# Designing an antibody against a RING1-like ligase

A tryptophan sits on a short helix of the E3 ubiquitin-protein ligase RING1-like protein from Cinnamomum micranthum f. kanehirae. With its hydrophobic neighbors and a few charged residues, it forms the site where our starting antibody Fv is modelled to bind.

Target sequence: MAATTSPESYAPSTCPVDLFFDLDLALTTEEKPASGNPSPDSYVSGMPWDLSAAGICTVCMEEFGAGRGAKRMPCCHVYHDTCISTWLVIDRSCPLCRLPITF

Starting antibody: VH: QVQLVQSGAEVKKPGASVKVSCKASGYSLIKDTIHWVRQAPGQGLEWMGRINPLLDTTKYAPRLQDRVTMTRDTSTSTVYMELSSLRSEDTAVYYCARQYIGADDPSFHFSYWGQGTTVTVSS VL: DVVMTQSPLSLPVTLGQPASISCKSSQSLQNSNGYSNLNWFQQRPGQSPRRLIYKISNRDSGVPDRFSGSGSGTDFTLKISRVEAEDVGVYYCMQESPSSSTFGQGTRLEIK

Folding the sequences together gives this model.
């Protein structure tokens, strides 16, 4: 389901590319989990994948691709899903720009 | 002030192993990647590898990957480099160097070096 | 593996004169997404190395502006516009990549 519909989060950070990801399965609006779940794994599983990410994940210094996809932060920085999940256990901000992440 | 403090000098015989420690003082190293670089007497710098303490992952120089092991102890803010099957050509000063993960500015890469640990391998 | 080759390996320079050190990589360093970088280090006698230049041409904090880096592809240069006595030491280029990092052999700069 591609869907370019409503945002997955109400954090205001919108990357220009997210608006053009038709083949990214934009979510329907309805499964919004209500409660403040403090788990980094839960937060990261709800983050959008970036299917076109290139370069390296700065948490691990390894390339994207080859079965290791990228998750996109509200600030538009991208990381491997496991890398950002591990990082958020110790620091609730973007590794690169330090934008705070509430969850 | 950020400091990396390394363990003291070692004298070893060929065939033995050495384990050098690198301890962060004044901060937690969990957000750093730590590199190990060595320098034989009168010679240049040789990169040995790196460890990511957060992820507990390593990358080793191909020439050394059969003999080097890097580990971490996050509770003491310490990383270790162990080199096995020592030879006389492993006589060198061994340095650890910090690469901070959480900045977009590469000026944090290799910004702080330990004081060096002299390892002498002689029969 | 990427091999880094420096020249010259020994560089005697008269005080106040310029110096230039070349570093050549065995494969292109271009198009790494800000990670595969060319750095320059200075090691004064008896000291740990100190980074001077990162990402080819950016000076580290506190590095005098007489130091500059340039280059692209496989060919890189460190220049000192006016050598001072404190510049004596060995200079290394280094490439960084996800698979490994490698240093050049070093260039020993001396005042003649």
């Amino acid at each position: 389901m591609a869907a370019t519909t409503s945002p997955e989060s109400y954090a205001p950070s919108t990357c220009p590319v997210d608006l053009f990801f038709d083949l990214d399965l934009a979510l329907t609006t309805e499964e919004k989990p209500a409660s403040g779940n403090p788990s980094p794994d839960s937060y990261v599983s709800g983050m959008p994948w970036d299917l076109s990410a290139a370069g390296i994940c700065t948490v691990c210094m390894e390339e994207f691709g080859a079965g290791r996809g990228a998750k996109r932060m509200p600030c538009c920085h991208v990381y491997h899903d496991t890398c950002i999940s591990t990082w958020l256990v110790i620091d609730r901000s973007c590794p690169l720009c330090r934008l705070p992440i509430t969850f | 002030q950020v400091q990396l403090v390394q363990s003291g000098a070692e004298v070893k015989k060929p065939g033995a192993s050495v384990k050098v420690s690198c301890k962060a003082s004044g901060y937690s190293l969990i957000k750093d990647t730590i590199h190990w670089v060595r320098q034989a007497p009168g010679q240049g710098l040789e990169w040995m590898g790196r460890i990511n303490p957060l992820l507990d992952t390593t990358k080793y120089a191909p020439r050394l990957q059969d003999r080097v092991t890097m580990t971490r102890d996050t509770s003491t803010s310490t990383v270790y480099m162990e080199l096995s099957s020592l030879r006389s050509e492993d006589t060198a000063v061994y340095y650890c160097a910090r690469q901070y993960i959480g900045a977009d500015d590469p000026s944090f890469h290799f910004s702080y070096w330990g004081q060096g640990t002299t390892v002498t391998v002689s029969s | 593996d990427v091999v880094m080759t420096q020249s010259p390996l020994s560089l005697p320079v008269t005080l106040g004169q310029p110096a230039s050190i070349s570093c050549k990589s065995s494969q292109s360093l271009q198009n790494s997404n800000g990670y595969s970088n060319l750095n320059w280090f200075q090691q004064r006698p008896g000291q740990s190395p100190r980074r001077l230049i990162y990402k080819i041409s950016n000076r580290d904090s506190g590095v005098p502006d007489r130091f500059s880096g340039s280059g692209s592809g496989t060919d890189f240069t460190l220049k000192i516009s006016r050598v001072e006595a404190e510049d004596v030491g060995v200079y290394y280029c280094m490439q960084e990549s996800p698979s490994s990092s490698t240093f050049g052999q070093g260039t020993r700069l001396e005042i003649k």

All structures here are computer models, and every effect on binding is predicted from those models rather than measured. HC and LC mark the antibody's heavy and light chains, and numbering runs sequentially along each chain instead of following an antibody scheme.

At the start, HC Ile30, Lys31 and Leu54 lie against the target helix that carries Thr86, Trp87 and Ile90. HC Leu55 spans that helix and the target loop holding Val59 and Cys60. HC Arg50 and Lys59 pair with target Glu62, while LC Asn33 and Tyr35 rest on the same loop. Each variant mutates the running best and is compared with it.

## 1. HC Leu55Asn/Tyr100Asp

HC Leu55Asn/Tyr100Asp ranks far lower than the start. HC Leu55, in CDR-H2, originally nestles against target Val59, Cys60, Cys83 and Thr86, while HC Tyr100, in CDR-H3, grazes target Arg98. Polar asparagine may suit that largely nonpolar patch poorly, but the variant cannot be placed reliably, and neither mutation can be blamed alone.

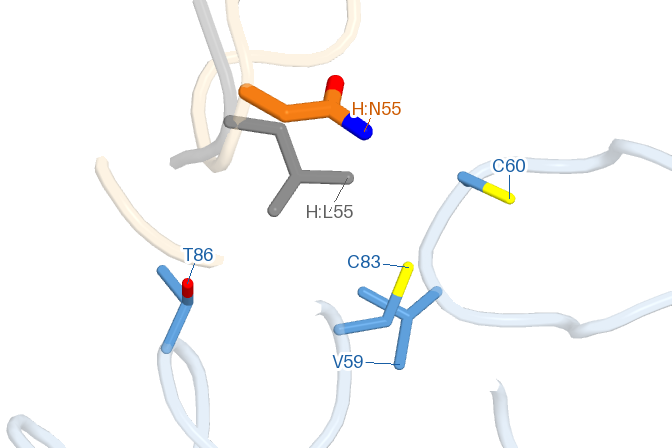
HC Leu55Asn, with the old side chain in gray, the new one in orange, and target Val59, Cys60, Cys83 and Thr86 in blue. Each close-up shows one of several predicted models, with close polar atoms joined by dashes; some don't hold up in repeat predictions, and the text doesn't count them.

## 2. HC Leu55Ile/Lys59Arg

Predicted binding is weaker with HC Leu55Ile/Lys59Arg. Arginine keeps the salt bridge to target Glu62, and HC Arg50 gains a hydrogen bond to the backbone of target Met61. Isoleucine, however, loses target Val59, perhaps because it branches closer to the backbone than leucine does.

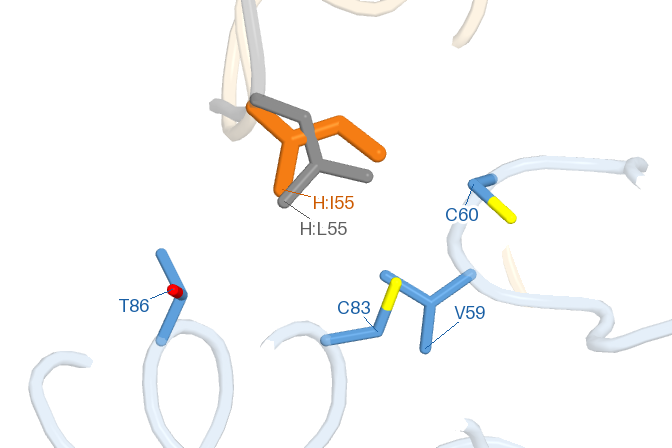
HC Leu55Ile beside target Val59, Cys60, Cys83 and Thr86, with the old binder overlaid on the new pose.

## 3. HC Asp105Pro

HC Asp105Pro is predicted to be neutral. Neither residue at this CDR-H3 position makes a lasting contact with the target. The pose shifts and LC Tyr35 leaves target Met61, at no apparent cost.

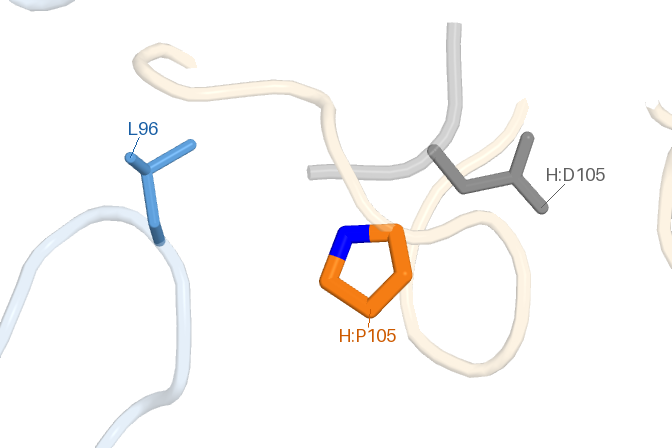
HC Asp105Pro, shown with target Leu96.

## 4. HC Asn52Asp/LC Tyr35Phe

HC Asn52Asp/LC Tyr35Phe is expected to reduce affinity sharply. In the running best, HC Asn52 hydrogen-bonds to the backbone of target Val59, and LC Tyr35 leans on target Ile56 and Met61. Aspartate lacks asparagine's hydrogen-bond donor, and phenylalanine lacks tyrosine's hydroxyl. Either loss could matter, and there is no trustworthy pose to consult.

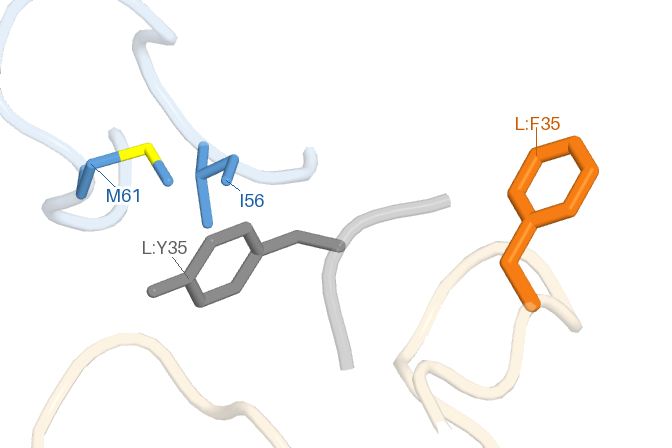
LC Tyr35Phe beside target Ile56 and Met61, with the variant overlaid on the earlier pose.

## 5. HC Leu54Phe/Tyr100Trp

HC Leu54Phe/Tyr100Trp is predicted to be strongly deleterious. HC Leu54 ordinarily fits against target Thr86, Trp87 and Ile90, and HC Tyr100 just reaches target Arg98. Both replacements are bulkier, so crowding is plausible, but the new pose is too uncertain to show it.

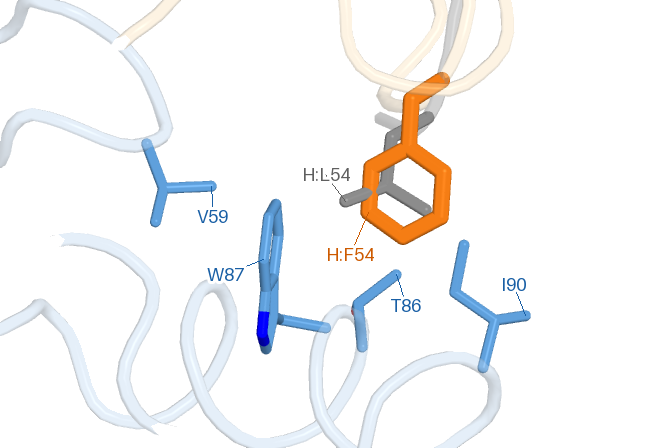
HC Leu54Phe with target Val59, Thr86, Trp87 and Ile90.

## 6. HC Tyr100Glu

HC Tyr100Glu is expected to enhance affinity and becomes the running best. A glancing contact with target Arg98 turns into a salt bridge. HC Lys31 also no longer sits near that arginine's like charge, while HC Leu55 loses target Cys83. Better charge pairing may contribute, but so may simply removing the tyrosine ring.

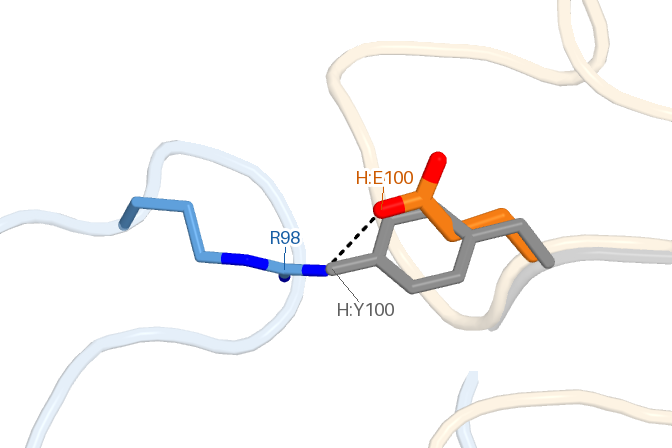
HC Tyr100Glu and target Arg98.

## 7. HC Pro106Gly

HC Pro106Gly leaves predicted binding about the same. Neither residue engages the target steadily, and this part of CDR-H3 appears to tolerate a more flexible backbone. The proline stays.

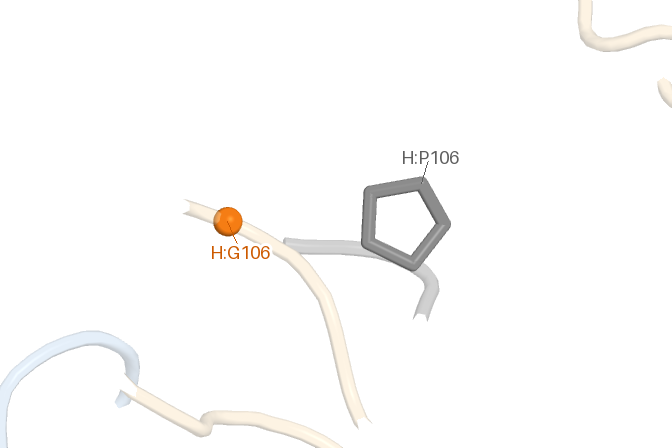
HC Pro106Gly, with the old binder overlaid on the new pose and no target residue close enough to draw.

## 8. HC Glu100Arg/Phe108Tyr

HC Glu100Arg/Phe108Tyr ranks about level with the running best and is not kept. The salt bridge to target Arg98 disappears, and both new side chains only brush that residue. The contacts do not explain why reversing the charge is tolerated. The tyrosine may compensate, or the bridge may be dispensable.

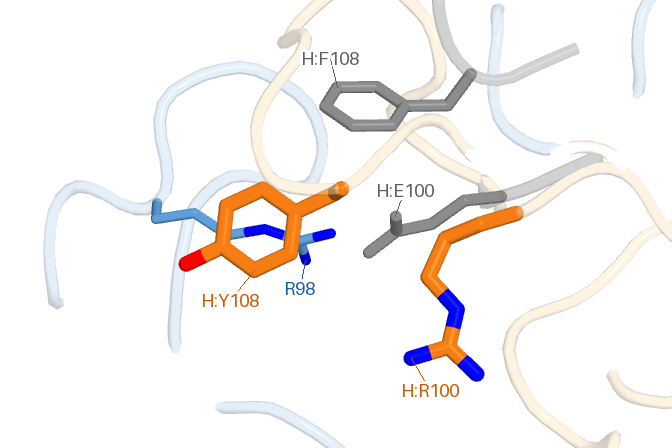
HC Glu100Arg/Phe108Tyr around target Arg98.

## 9. LC Asn33Arg

LC Asn33Arg weakens predicted binding. The CDR-L1 asparagine skims target Gly55 and Ile56, whereas arginine settles against target Ala54 and Gly55. Neither offers an opposite charge, so the closer contact may not repay the cost of confining a long, charged side chain.

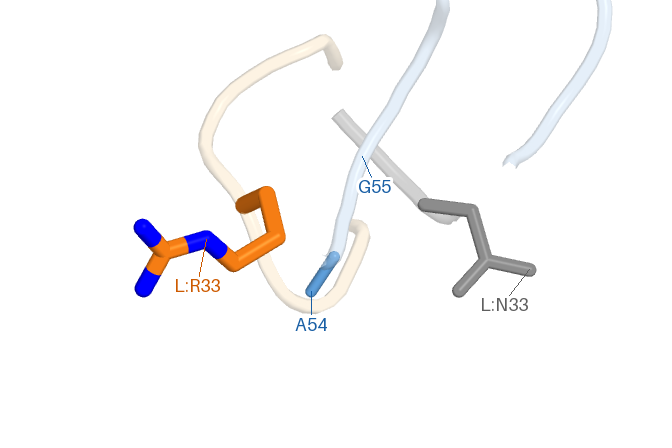
LC Asn33Arg near target Ala54 and Gly55, with the old binder overlaid on the new pose.

## 10. HC Lys59Arg

On its own, HC Lys59Arg is predicted to be neutral, so lysine stays. Either positive side chain pairs with target Glu62, which suggests that isoleucine was the liability in variant 2. The pose also shifts and HC Glu100 loses its bridge to target Arg98, another sign that this pairing is not essential.

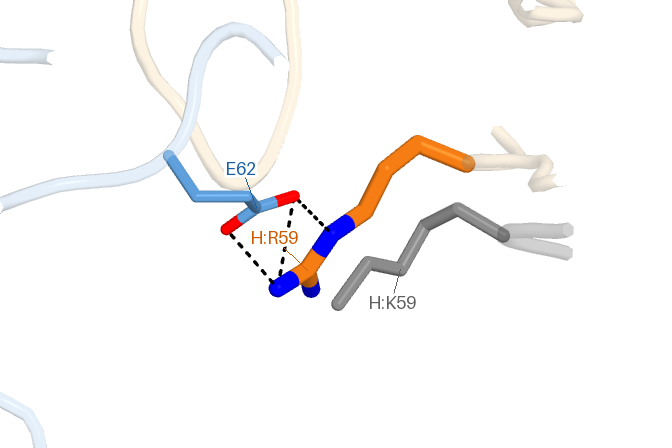
HC Lys59Arg and target Glu62.

## 11. HC Pro53Val/Ser111Asp

Predicted binding is stronger with HC Pro53Val/Ser111Asp, and both mutations join HC Tyr100Glu in the running best. Neither position has a steady target contact before or after, so contacts do not explain the gain. An effect on the shape of CDR-H2 or CDR-H3 is possible, but the credit cannot be assigned to either mutation.

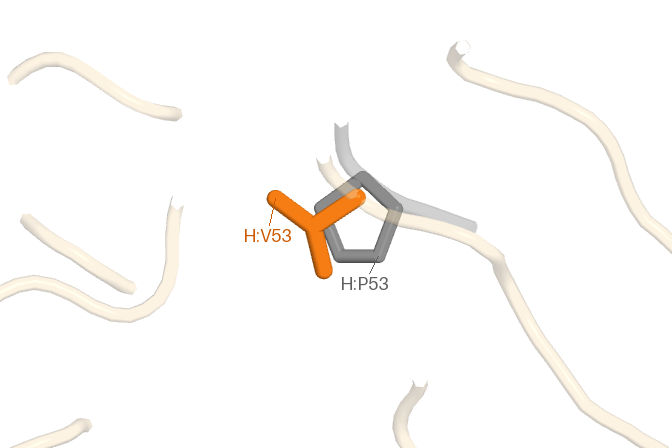
HC Pro53Val, with no target residue close enough to draw.

## 12. HC Leu54His

HC Leu54His ranks lower. Histidine keeps leucine's contacts with target Thr86, Trp87 and Ile90, and adds hydrogen bonds to Thr86 and the Trp87 backbone. Meanwhile, HC Leu55 loses target Thr86. The new bonds may not offset the cost of taking a polar ring out of water and disturbing its neighbor.

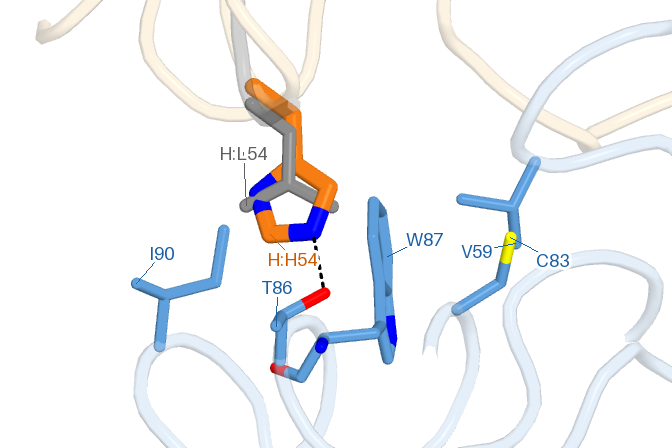
HC Leu54His among target Val59, Cys83, Thr86, Trp87 and Ile90.

## 13. HC Leu55Ile/Gly102Asp

A large drop in affinity is expected for HC Leu55Ile/Gly102Asp. Isoleucine again loses target Val59. At HC position 102, glycine's backbone hydrogen bond with target Thr58 gives way to a salt bridge from aspartate to target Arg98. The pose shifts, HC Glu100 and Phe108 lose their hold on that arginine, and HC Ile101 leaves target Val59. The new bridge seems a poor trade, although the mutations' effects are not separated.

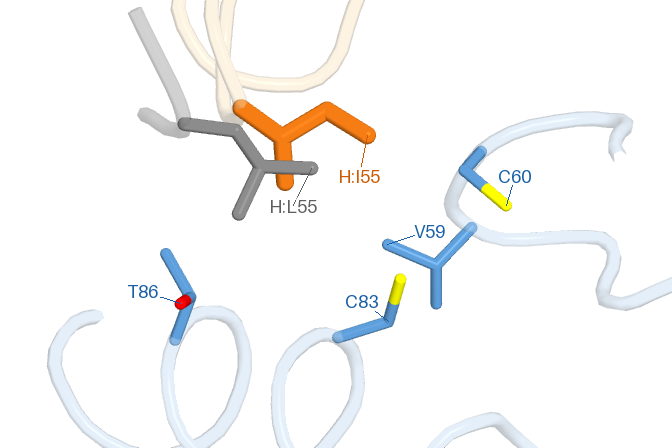
HC Leu55Ile with target Val59, Cys60, Cys83 and Thr86.

## 14. HC Lys31Val/Leu55Phe

HC Lys31Val/Leu55Phe ranks far lower. Valine, in CDR-H1, still touches target Trp87 and Ile90 but gives up lysine's salt bridge to target Asp91. Phenylalanine keeps leucine's contacts and adds target Cys83, and LC Glu96 picks up target Met61. Yet HC Ile30 and Leu54 both lose target Ile90, so a looser grip on the helix may outweigh those additions.

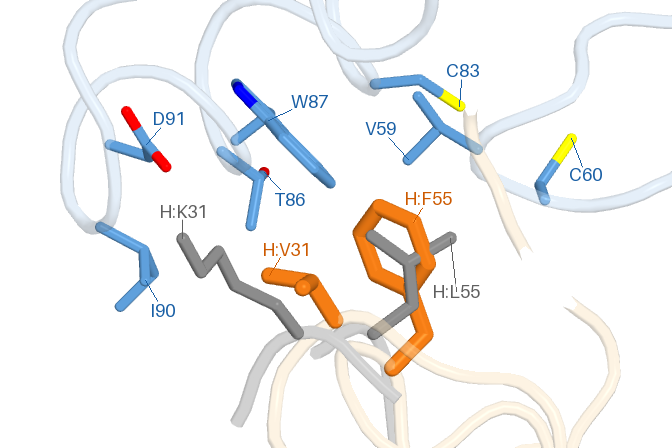
HC Lys31Val/Leu55Phe with target Val59, Cys60, Cys83, Thr86, Trp87, Ile90 and Asp91.

## 15. HC Asp105Pro

HC Asp105Pro, now on the updated running best, is again predicted to be neutral and is not kept. The pose shifts, but the position still has no steady contact with the target.

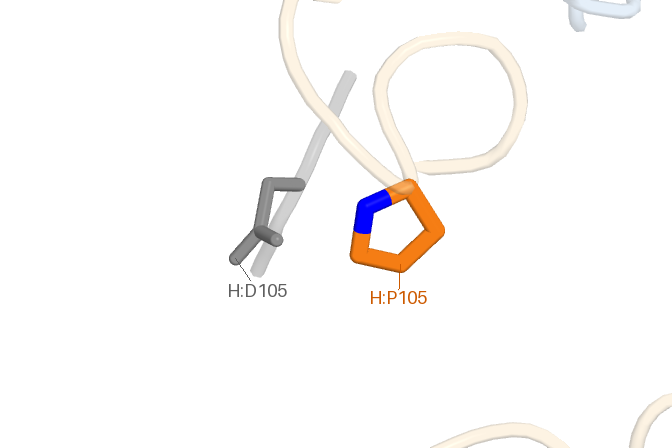
HC Asp105Pro, with no target residue close enough to draw.

## 16. HC Lys31Ile/Ala103Ser

HC Lys31Ile/Ala103Ser is predicted to be deleterious. Isoleucine retains target Trp87 but loses Ile90 and the salt bridge to Asp91. Serine, like alanine, only grazes target Pro95, Leu96 and Arg98. Losing the lysine is the likelier cause, though HC Phe108 also slips off target Arg98.

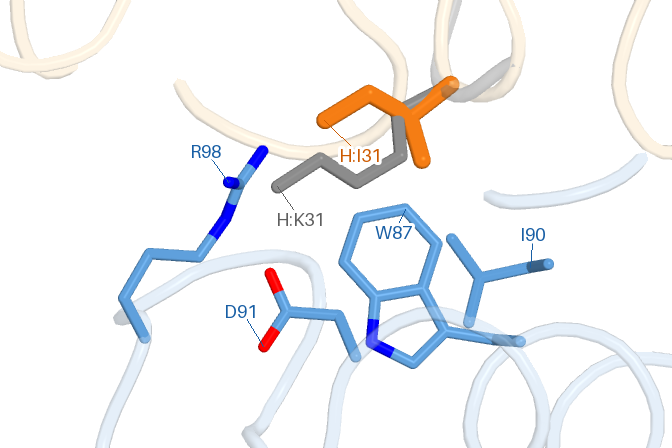
HC Lys31Ile with target Trp87, Ile90, Asp91 and Arg98.

## The final design

The overall best carries HC Pro53Val/Tyr100Glu/Ser111Asp. It ranks far higher than the start, and its interface is confidently predicted.

Final antibody: VH: QVQLVQSGAEVKKPGASVKVSCKASGYSLIKDTIHWVRQAPGQGLEWMGRINVLLDTTKYAPRLQDRVTMTRDTSTSTVYMELSSLRSEDTAVYYCARQEIGADDPSFHFDYWGQGTTVTVSS VL: DVVMTQSPLSLPVTLGQPASISCKSSQSLQNSNGYSNLNWFQQRPGQSPRRLIYKISNRDSGVPDRFSGSGSGTDFTLKISRVEAEDVGVYYCMQESPSSSTFGQGTRLEIK

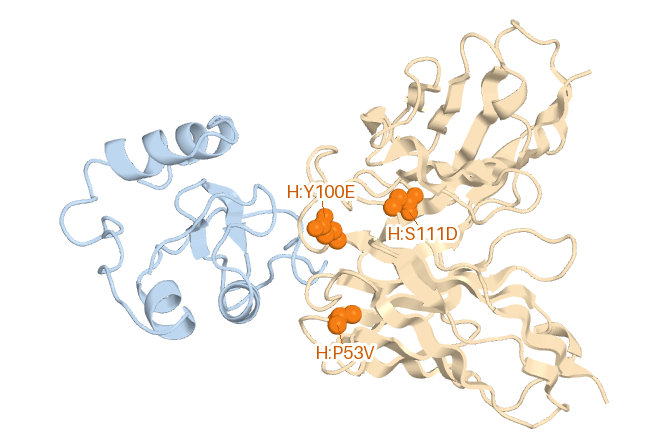
The final complex, with the target in pale blue, the antibody in pale orange and the mutated side chains as orange spheres.

## What this target wants from a binder

The predictions favor an interface carried by the heavy chain. HC Ile30 and Leu54 supply aliphatic side chains to the target helix bearing Trp87 and Ile90. HC Leu55 covers target Val59, Cys60 and Thr86, and HC Ile101 meets target Val59 and Trp87. HC Asn52 and Gly102 hydrogen-bond to the target backbone at Val59 and Thr58, respectively, and look worth preserving.

Around this core, the models favor lysine at HC 31 for target Asp91 and accept lysine or arginine at HC 59 for target Glu62. Near target Arg98, where HC Phe108 also rests, they prefer glutamate to tyrosine at HC 100, though its salt bridge appears optional. HC Val53 and Asp111 are favored as a pair, for reasons the contacts do not reveal.

The predictions argue against histidine at HC 54 and arginine at LC 33. Every variant replacing HC Lys31, Asn52, Leu55 or Gly102 also ranks lower, although each carries a second mutation. Above all, they discourage adding a contact at the expense of the existing packing on target Val59 and the helix.